# Shaping a minibinder for a Xanthomonas Sel1 repeat protein

The target, a Sel1 repeat family protein from Xanthomonas: MSKLDLAQLQAESQAGNPAATVLYGSRTARSSRFESGVAILRKAAATGNIYAYYGLSEVYNGDTPQKNLVESAAYLRLAYLLGDRKASVAIARRGLSDVENIAADERAAVLYQIFANSPRPSPRPFE

The starting design, an 86-residue helical minibinder: SEEEESKEILRRLTPEELDRYYSIVFAIRFLMLELADDAEKFKRRAKRFLRREAKKYGLKRDMVRALRYYIRALVKIARARLAAAQ

Folding the sequences together gives this model.
């Protein structure tokens, strides 16, 4: 894994590296600046960065005070709705209750209206 | 329970079957939005859509059963929302 610090990630992100943008936004969100990090990720998602949808899902799925399984699952659904069909496997593997899945479906519909004209996301690189 | 059975069914589906499952789920959710003011029409349309998709793609019985459980849950929600709006 890269040892880039936050300033280096920011510089790589400003240079147009879409993976660095997601890493920068994610680390920012995991710091004391959650809302700034989420805003970075949502902006990247809106400009067609597929990694950002998964980044947002991971930020809400993390073991942090902002953990929100419904929001996390909604971003996977959003990736699916915007064209990343492989997200269906990740959605199914979350193992959420019916109540949580229904809530995530509804949240995804709201998010979809925000991101509907975004370019179709591409799959994340396999690791 | 229907919830436990649905989870077990989804665990057994292949990636291609999961893609088909969720394509139908979200089509039904958009239909629910379109018919938010008429839960009984939503119910009829959703069941008809599932029957047509099941025939068109040869869906496994387990998948159709999971989708029927999902539609049942959505109809309950649609009815509750209309009752609350009155």
């Amino acid at each position: 894994m890269s040892k880039l610090d936050l300033a280096q990630l920011q510089a790589e992100s400003q240079a147009g590296n879409p993976a660095a943008t997601v890493l920068y936004g994610s680390r920012t969100a995991r710091s004391s600046r959650f809302e700034s990090g989420v805003a970075i990720l949502r902006k990247a998602a809106a400009t067609g960065n597929i990694y950002a949808y998964y980044g947002l899902s991971e930020v809400y799925n993390g073991d942090t005070p902002q953990k929100n399984l419904v929001e996390s699952a909604a971003y996977l659904r959003l990736a699916y709705l915007l064209g990343d069909r492989k997200a269906s496997v990740a959605i199914a593997r979350r193992g959420l209750s019916d109540v949580e899945n229904i809530a995530a479906d509804e949240r995804a519909a709201v998010l979809y209206q925000i991101f509907a004209n975004s370019p179709r996301p591409s799959p994340r690189p396999f690791e | 329970s229907e919830e436990e059975e649905s989870k077990e069914i989804l665990r057994r589906l292949t990636p291609e079957e999961l893609d088909r499952y969720y394509s139908i789920v979200f089509a039904i959710r958009f239909l629910m939005l379109e018919l938010a003011d008429d839960a009984e029409k939503f119910k009829r349309r959703a069941k008809r859509f599932l029957r047509r998709e099941a025939k068109k793609y040869g869906l496994k019985r387990d998948m159709v059963r999971a989708l029927r459980y999902y539609i049942r849950a959505l109809v309950k929600i649609a009815r509750a929302r209309l009752a609350a709006a009155q």

The site is mostly helical. It includes aromatic and nonpolar target residues (Tyr80, Leu81, Val89, Ile91, Ala92, Ile102), acidic ones (Asp98, Asp105, Glu106) and basic ones (Arg77, Arg85).

None of these binders has been made or assayed; structures and outcomes alike are computed. Each step alters the best design so far and is compared with it. The starting design has no reliably predicted position on the target.

## Binder helices 2 and 4

Q: Binder Pro15, in helix 2, has no contacts that can be assigned. With p.Pro15Ile, how would the design fare?

A: Likely worse, so proline stays. The binder still cannot be placed reliably, leaving no contacts to explain the result.

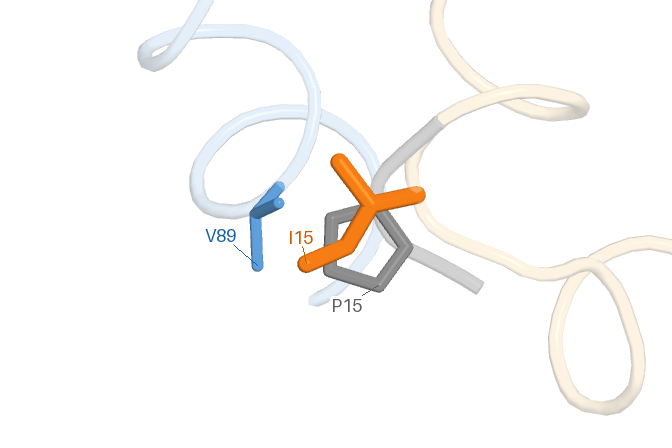
Binder p.Pro15Ile near target Val89, with the old side chain gray, the new one orange and the target residue blue. Throughout, dashed lines are the polar contacts of just the one model drawn; the text counts only contacts that most of the models share.

Q: Binder Tyr70, in helix 4, also lacks assignable contacts. Is predicted binding worse or better with p.Tyr70Arg?

A: Far better, and the change is kept. The binder now takes a defined position, with Arg70 forming a salt bridge to target Asp105. That charge pair probably anchors it, despite the positive target Arg77 nearby.

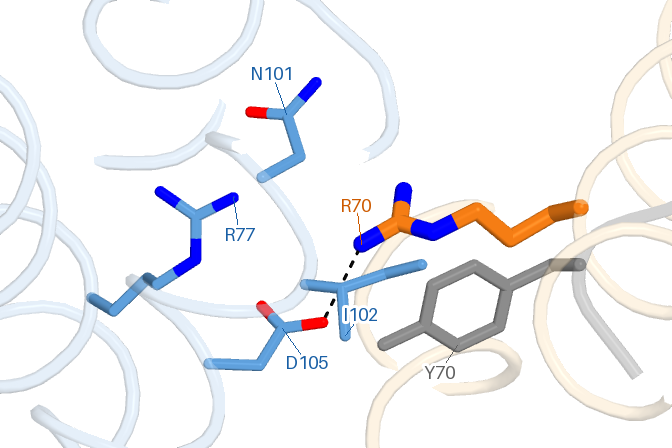
Binder p.Tyr70Arg with target Arg77, Asn101, Ile102 and Asp105.

Q: Binder Leu18, in helix 2, rests against target Val89 and Ala92. True or false: p.Leu18Arg strengthens predicted binding.

A: False; it is predicted to be much weaker, and leucine stays. The complex loses its defined arrangement, plausibly because a long, charged side chain fits poorly on this small nonpolar patch.

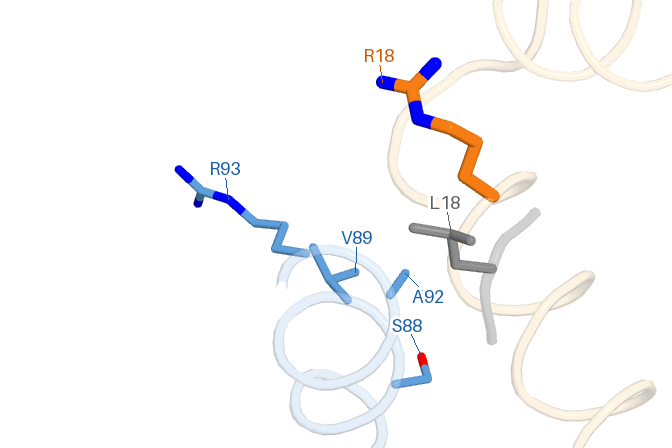
Binder p.Leu18Arg with target Ser88, Val89, Ala92 and Arg93.

## Around target Tyr80 and the acidic helix

Q: Binder Glu3 (helix 1) touches target Ser97 and Asp98; binder Tyr22 (helix 2) lies against target Tyr80, Ser88, Ile91 and Ala92; binder Arg81 (helix 4) pairs with target Glu106. Would you expect p.Glu3Ala, p.Tyr22Glu and p.Arg81Gln together to destabilise the complex?

A: Yes, the predicted loss is large, and none is kept. No dependable placement remains. Losing the aromatic packing, the salt bridge or Glu3's contacts could each matter, but this step cannot separate them.

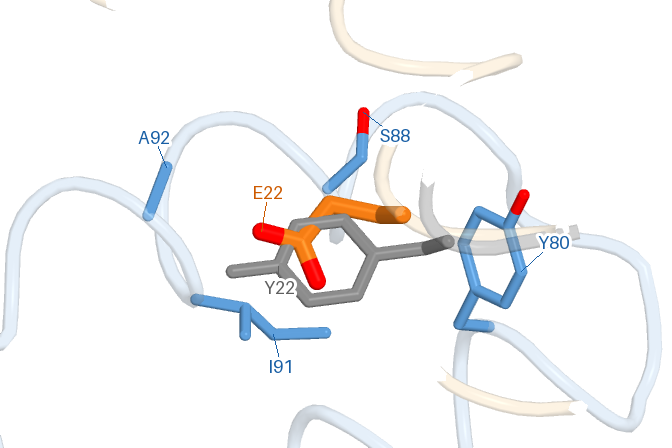
Binder p.Tyr22Glu with target Tyr80, Ser88, Ile91 and Ala92.

Q: Binder Arg70 bridges to target Asp105 while sitting near the target's like-charged Arg77. How would the design fare with p.Arg70Ala?

A: Likely far worse, so arginine stays. As with tyrosine here, the binder's position is unresolved. The salt bridge appears to be worth more than any relief from repulsion.

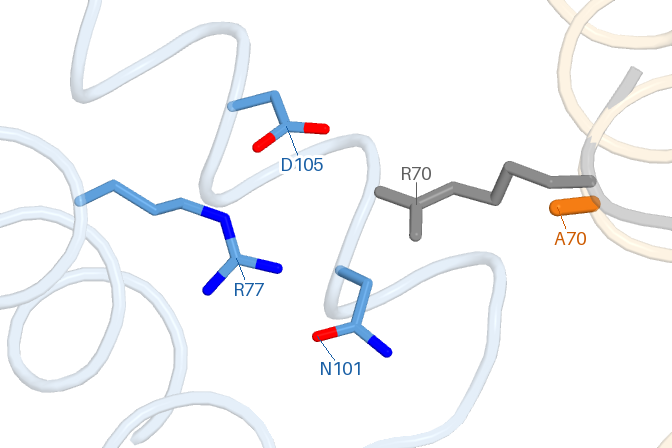
Binder p.Arg70Ala with target Arg77, Asn101 and Asp105.

Q: Binder Tyr22 contacts target Tyr80, Ser88, Ile91 and Ala92. Is modelled binding worse or better with p.Tyr22Asn?

A: Much worse, and the change is dropped. The binder no longer docks convincingly. Asparagine, small and polar, probably cannot cover this largely nonpolar surface as a ring does, and glutamate would share that shortcoming.

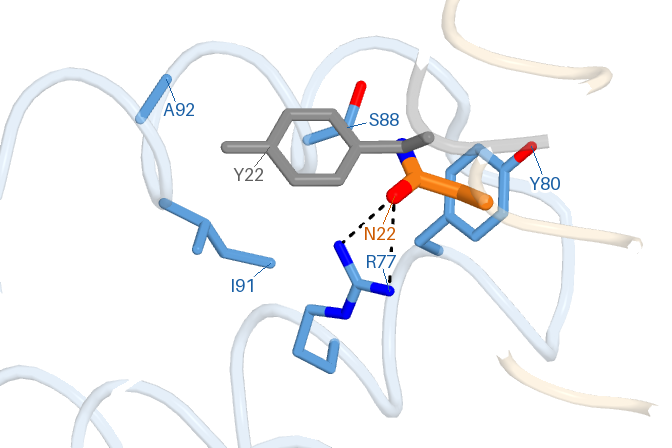
Binder p.Tyr22Asn with target Arg77, Tyr80, Ser88, Ile91 and Ala92.

Q: Binder Arg81 forms a salt bridge with target Glu106. True or false: p.Arg81Tyr strengthens binding.

A: False; predicted binding falls sharply, so arginine remains. The interface becomes uncertain. Tyrosine has bulk but no positive charge, which suggests that the charge pair matters here.

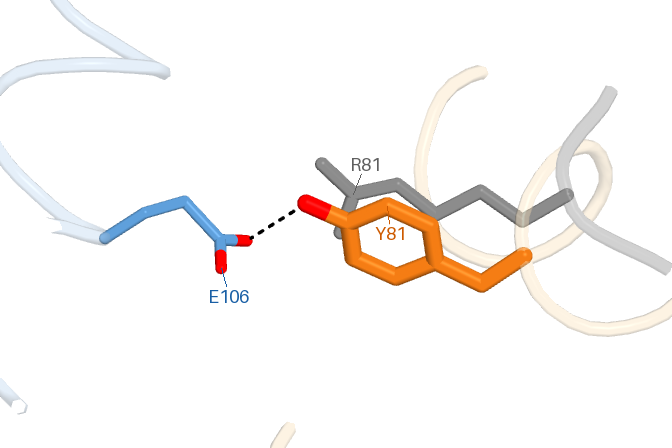
Binder p.Arg81Tyr with target Glu106.

Q: Binder Glu3 touches target Ser97 and Asp98 and hydrogen-bonds to the latter's backbone, although both are acidic. Would you expect p.Glu3Arg to destabilise the complex?

A: Yes, it is likely much less stable, and glutamate stays. No clear binding arrangement survives. Glutamate may cap the start of the target helix by accepting a backbone hydrogen bond, which arginine's side chain cannot do.

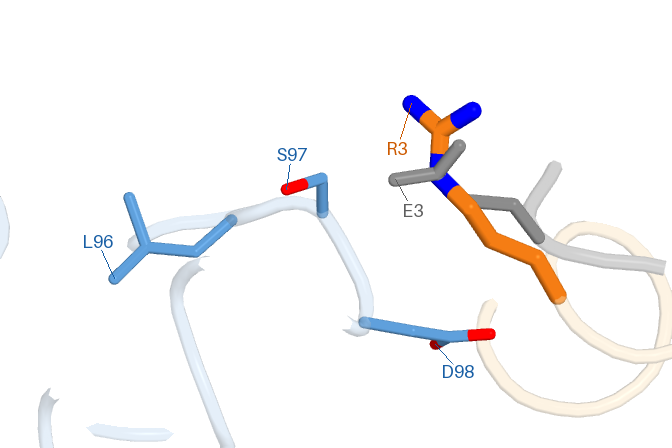
Binder p.Glu3Arg with target Leu96, Ser97 and Asp98.

Q: Binder Tyr69, in helix 4, has no consistent contact with the target. How would the design fare with p.Tyr69His?

A: Likely better, and the change is carried forward. His69 rests against target Asp98 and hydrogen-bonds to it. The smaller ring presumably places a donor where the acid can reach it.

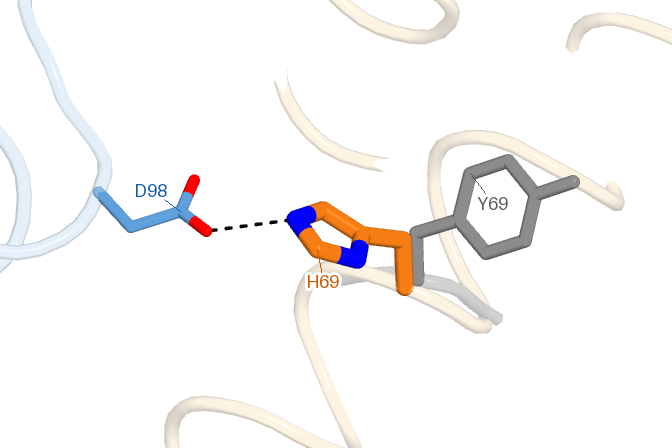
Binder p.Tyr69His with target Asp98.

Q: The backbone of binder Ser23, in helix 2, hydrogen-bonds to target Tyr80. Is computed binding worse or better with p.Ser23Gly?

A: Far worse, so serine stays. The binder's placement becomes unreliable. Glycine could make the same backbone bond, so that contact alone offers no explanation; its flexibility may loosen the helix.

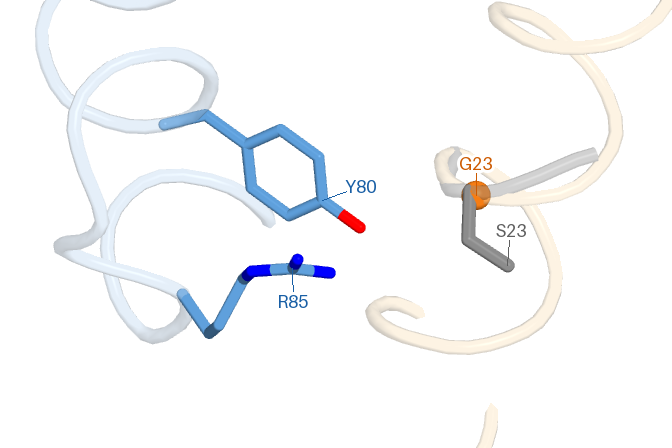
Binder p.Ser23Gly with target Tyr80 and Arg85.

Q: Binder Arg29, in helix 2, lies against target Asp105, forms salt bridges with it and Glu106, and hydrogen-bonds to the backbone of target Ile102. True or false: p.Arg29Val strengthens binding.

A: True; predicted binding improves greatly, and this becomes the best design so far. Val29 retains only the packing against target Asp105. Binder Phe30 gains contact with target Leu81, Ala109 and Tyr112, while binder Lys7 lets go of target Gly95. A compact side chain may let its neighbour settle onto nonpolar surface, outweighing the lost polar bonds.

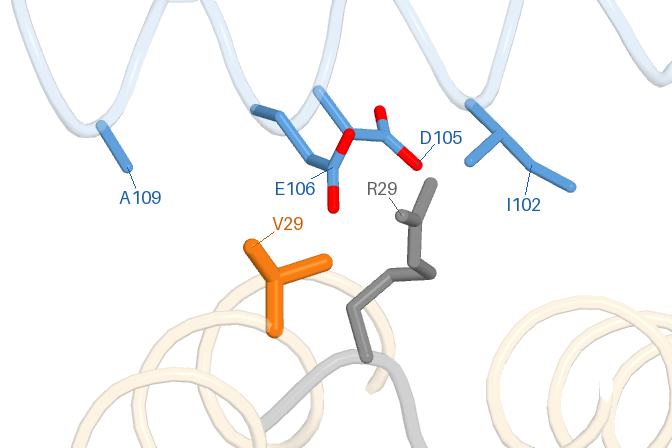
Binder p.Arg29Val with target Ile102, Asp105, Glu106 and Ala109.

Q: Binder Met32 (helix 2) touches target Glu106, binder Arg45 (helix 3) has no steady target partner, and binder Ala73 (helix 4) just grazes target Ile102. Would you expect p.Met32Tyr, p.Arg45Glu and p.Ala73Val together to destabilise the complex?

A: No, it is likely stabilised, and all three are kept. Tyr32 adds a hydrogen bond to target Glu106, Val73 fits against target Asp98 and Ile102, and Glu45 remains unengaged. Binder Lys7 regains its bond to the backbone of target Gly95, while binder Phe30 leaves target Ala109 and Tyr112. The added bonds and fuller packing may both help, but no single change can be credited.

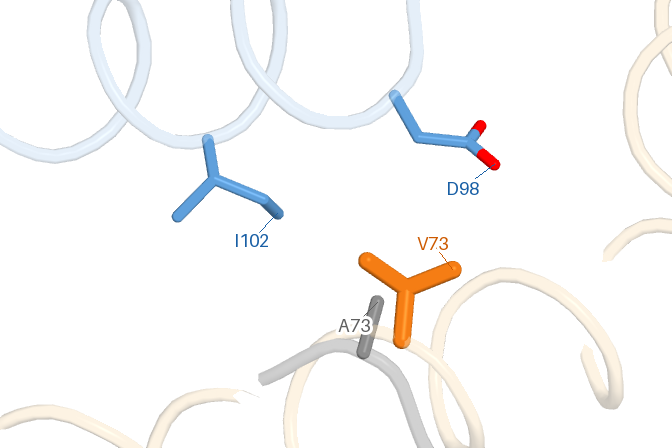
Binder p.Ala73Val with target Asp98 and Ile102.

## The patch at target Val89 and Ala92

Q: Binder Leu18 sits on target Val89 and Ala92. How would the design fare with p.Leu18Tyr?

A: Likely worse, and leucine stays. Tyr18 keeps both contacts and reaches target Ser88, but binder Pro15 loses touch with target Val89. The larger ring may nudge this end of the helix away.

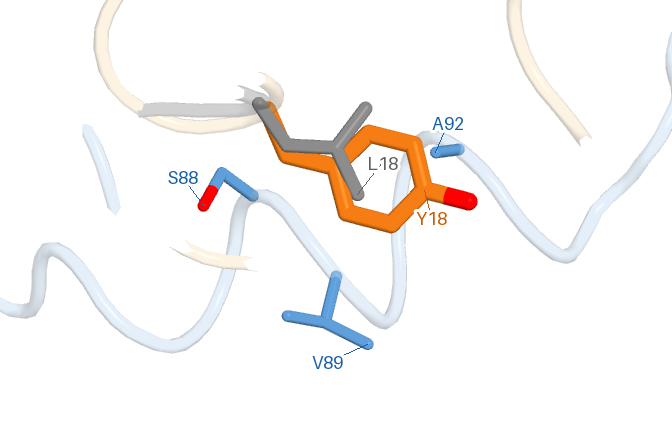
Binder p.Leu18Tyr with target Ser88, Val89 and Ala92.

Q: Again starting from binder Leu18 against target Val89 and Ala92, is predicted binding worse or better with p.Leu18Phe?

A: Far worse, and the change is discarded. The complex has no trustworthy arrangement. Arginine, tyrosine and phenylalanine are all larger than leucine, so size and shape seem to matter beyond hydrophobicity. The contacts do not establish why phenylalanine costs more than tyrosine.

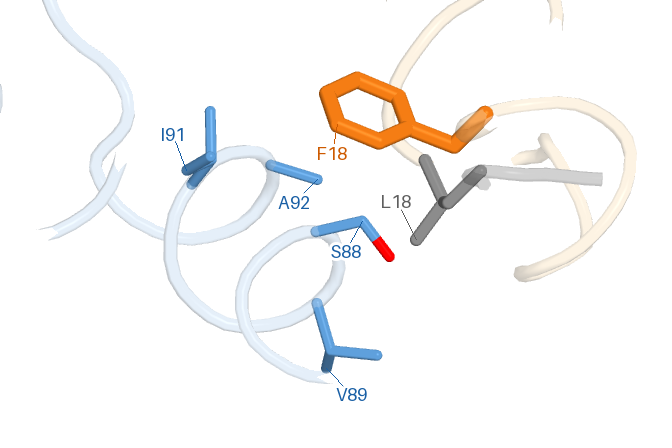
Binder p.Leu18Phe with target Ser88, Val89, Ile91 and Ala92.

## Near the target's C-terminal loop

Q: Binder Lys56, in helix 3, makes no lasting target contact. True or false: p.Lys56Ala strengthens binding.

A: False; predicted binding is essentially unchanged, and lysine stays. Alanine makes no lasting contact either, so the position probably contributes little to the interface.

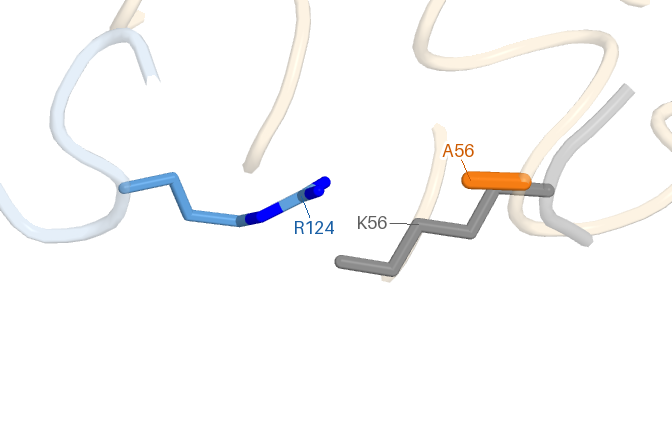
Binder p.Lys56Ala with target Arg124.

Q: Binder Leu31, in helix 2, has no regular partner on the target. Would you expect p.Leu31Lys to destabilise the complex?

A: No, stability likely stays about the same, and the change is not adopted. Lys31 touches target Phe126, and binder Phe30 regains target Ala109 and Tyr112. These extra contacts apparently bring little net benefit.

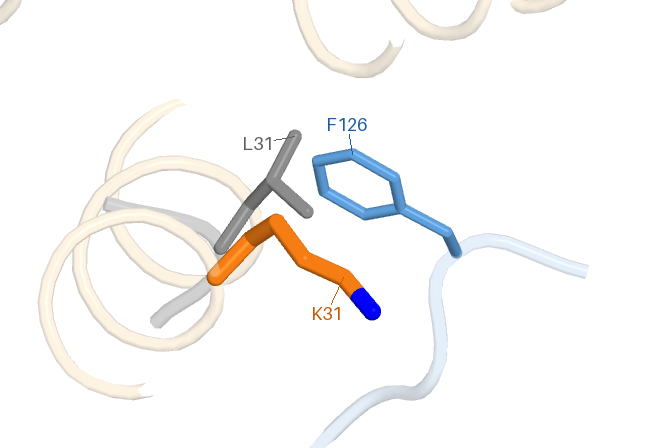
Binder p.Leu31Lys with target Phe126.

## The interface as a whole

The overall best design carries p.Arg29Val, p.Met32Tyr, p.Arg45Glu, p.Tyr69His, p.Tyr70Arg and p.Ala73Val. It is predicted to bind far better than the start, through a confidently modelled interface.

Its sequence: SEEEESKEILRRLTPEELDRYYSIVFAIVFLYLELADDAEKFKREAKRFLRREAKKYGLKRDMVRALRHRIRVLVKIARARLAAAQ

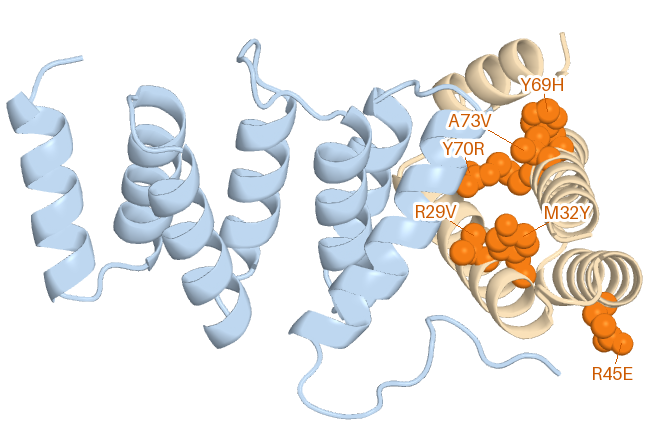
The final complex, with the target pale blue, the binder pale orange and side chains that differ from the start as orange spheres.

Along the target's acidic helix, the predictions favor well-placed polar partners: binder Arg70 for target Asp105, binder Arg81 for target Glu106, binder His69 for target Asp98, and binder Glu3 for that aspartate's backbone. Binder Tyr32 also bonds to target Glu106, and binder Val73, Leu74 and Ile77 cover target Ile102, though their individual contributions are not isolated.

On the nonpolar surface, they favor leucine at binder position 18, against target Val89 and Ala92, and tyrosine's ring at position 22, against target Tyr80 and Ile91. Binder Phe26 and Phe30 extend this packing over target Leu81, with compact valine preferred to arginine at binder position 29. Alongside, binder Asp19 pairs with target Arg85.

The predictions argue against larger side chains at binder position 18, small polar ones at 22, glycine at 23, charge reversal at 3, and loss of the positive charge at 70 or 81. They favor a good fit over simply adding contacts or salt bridges.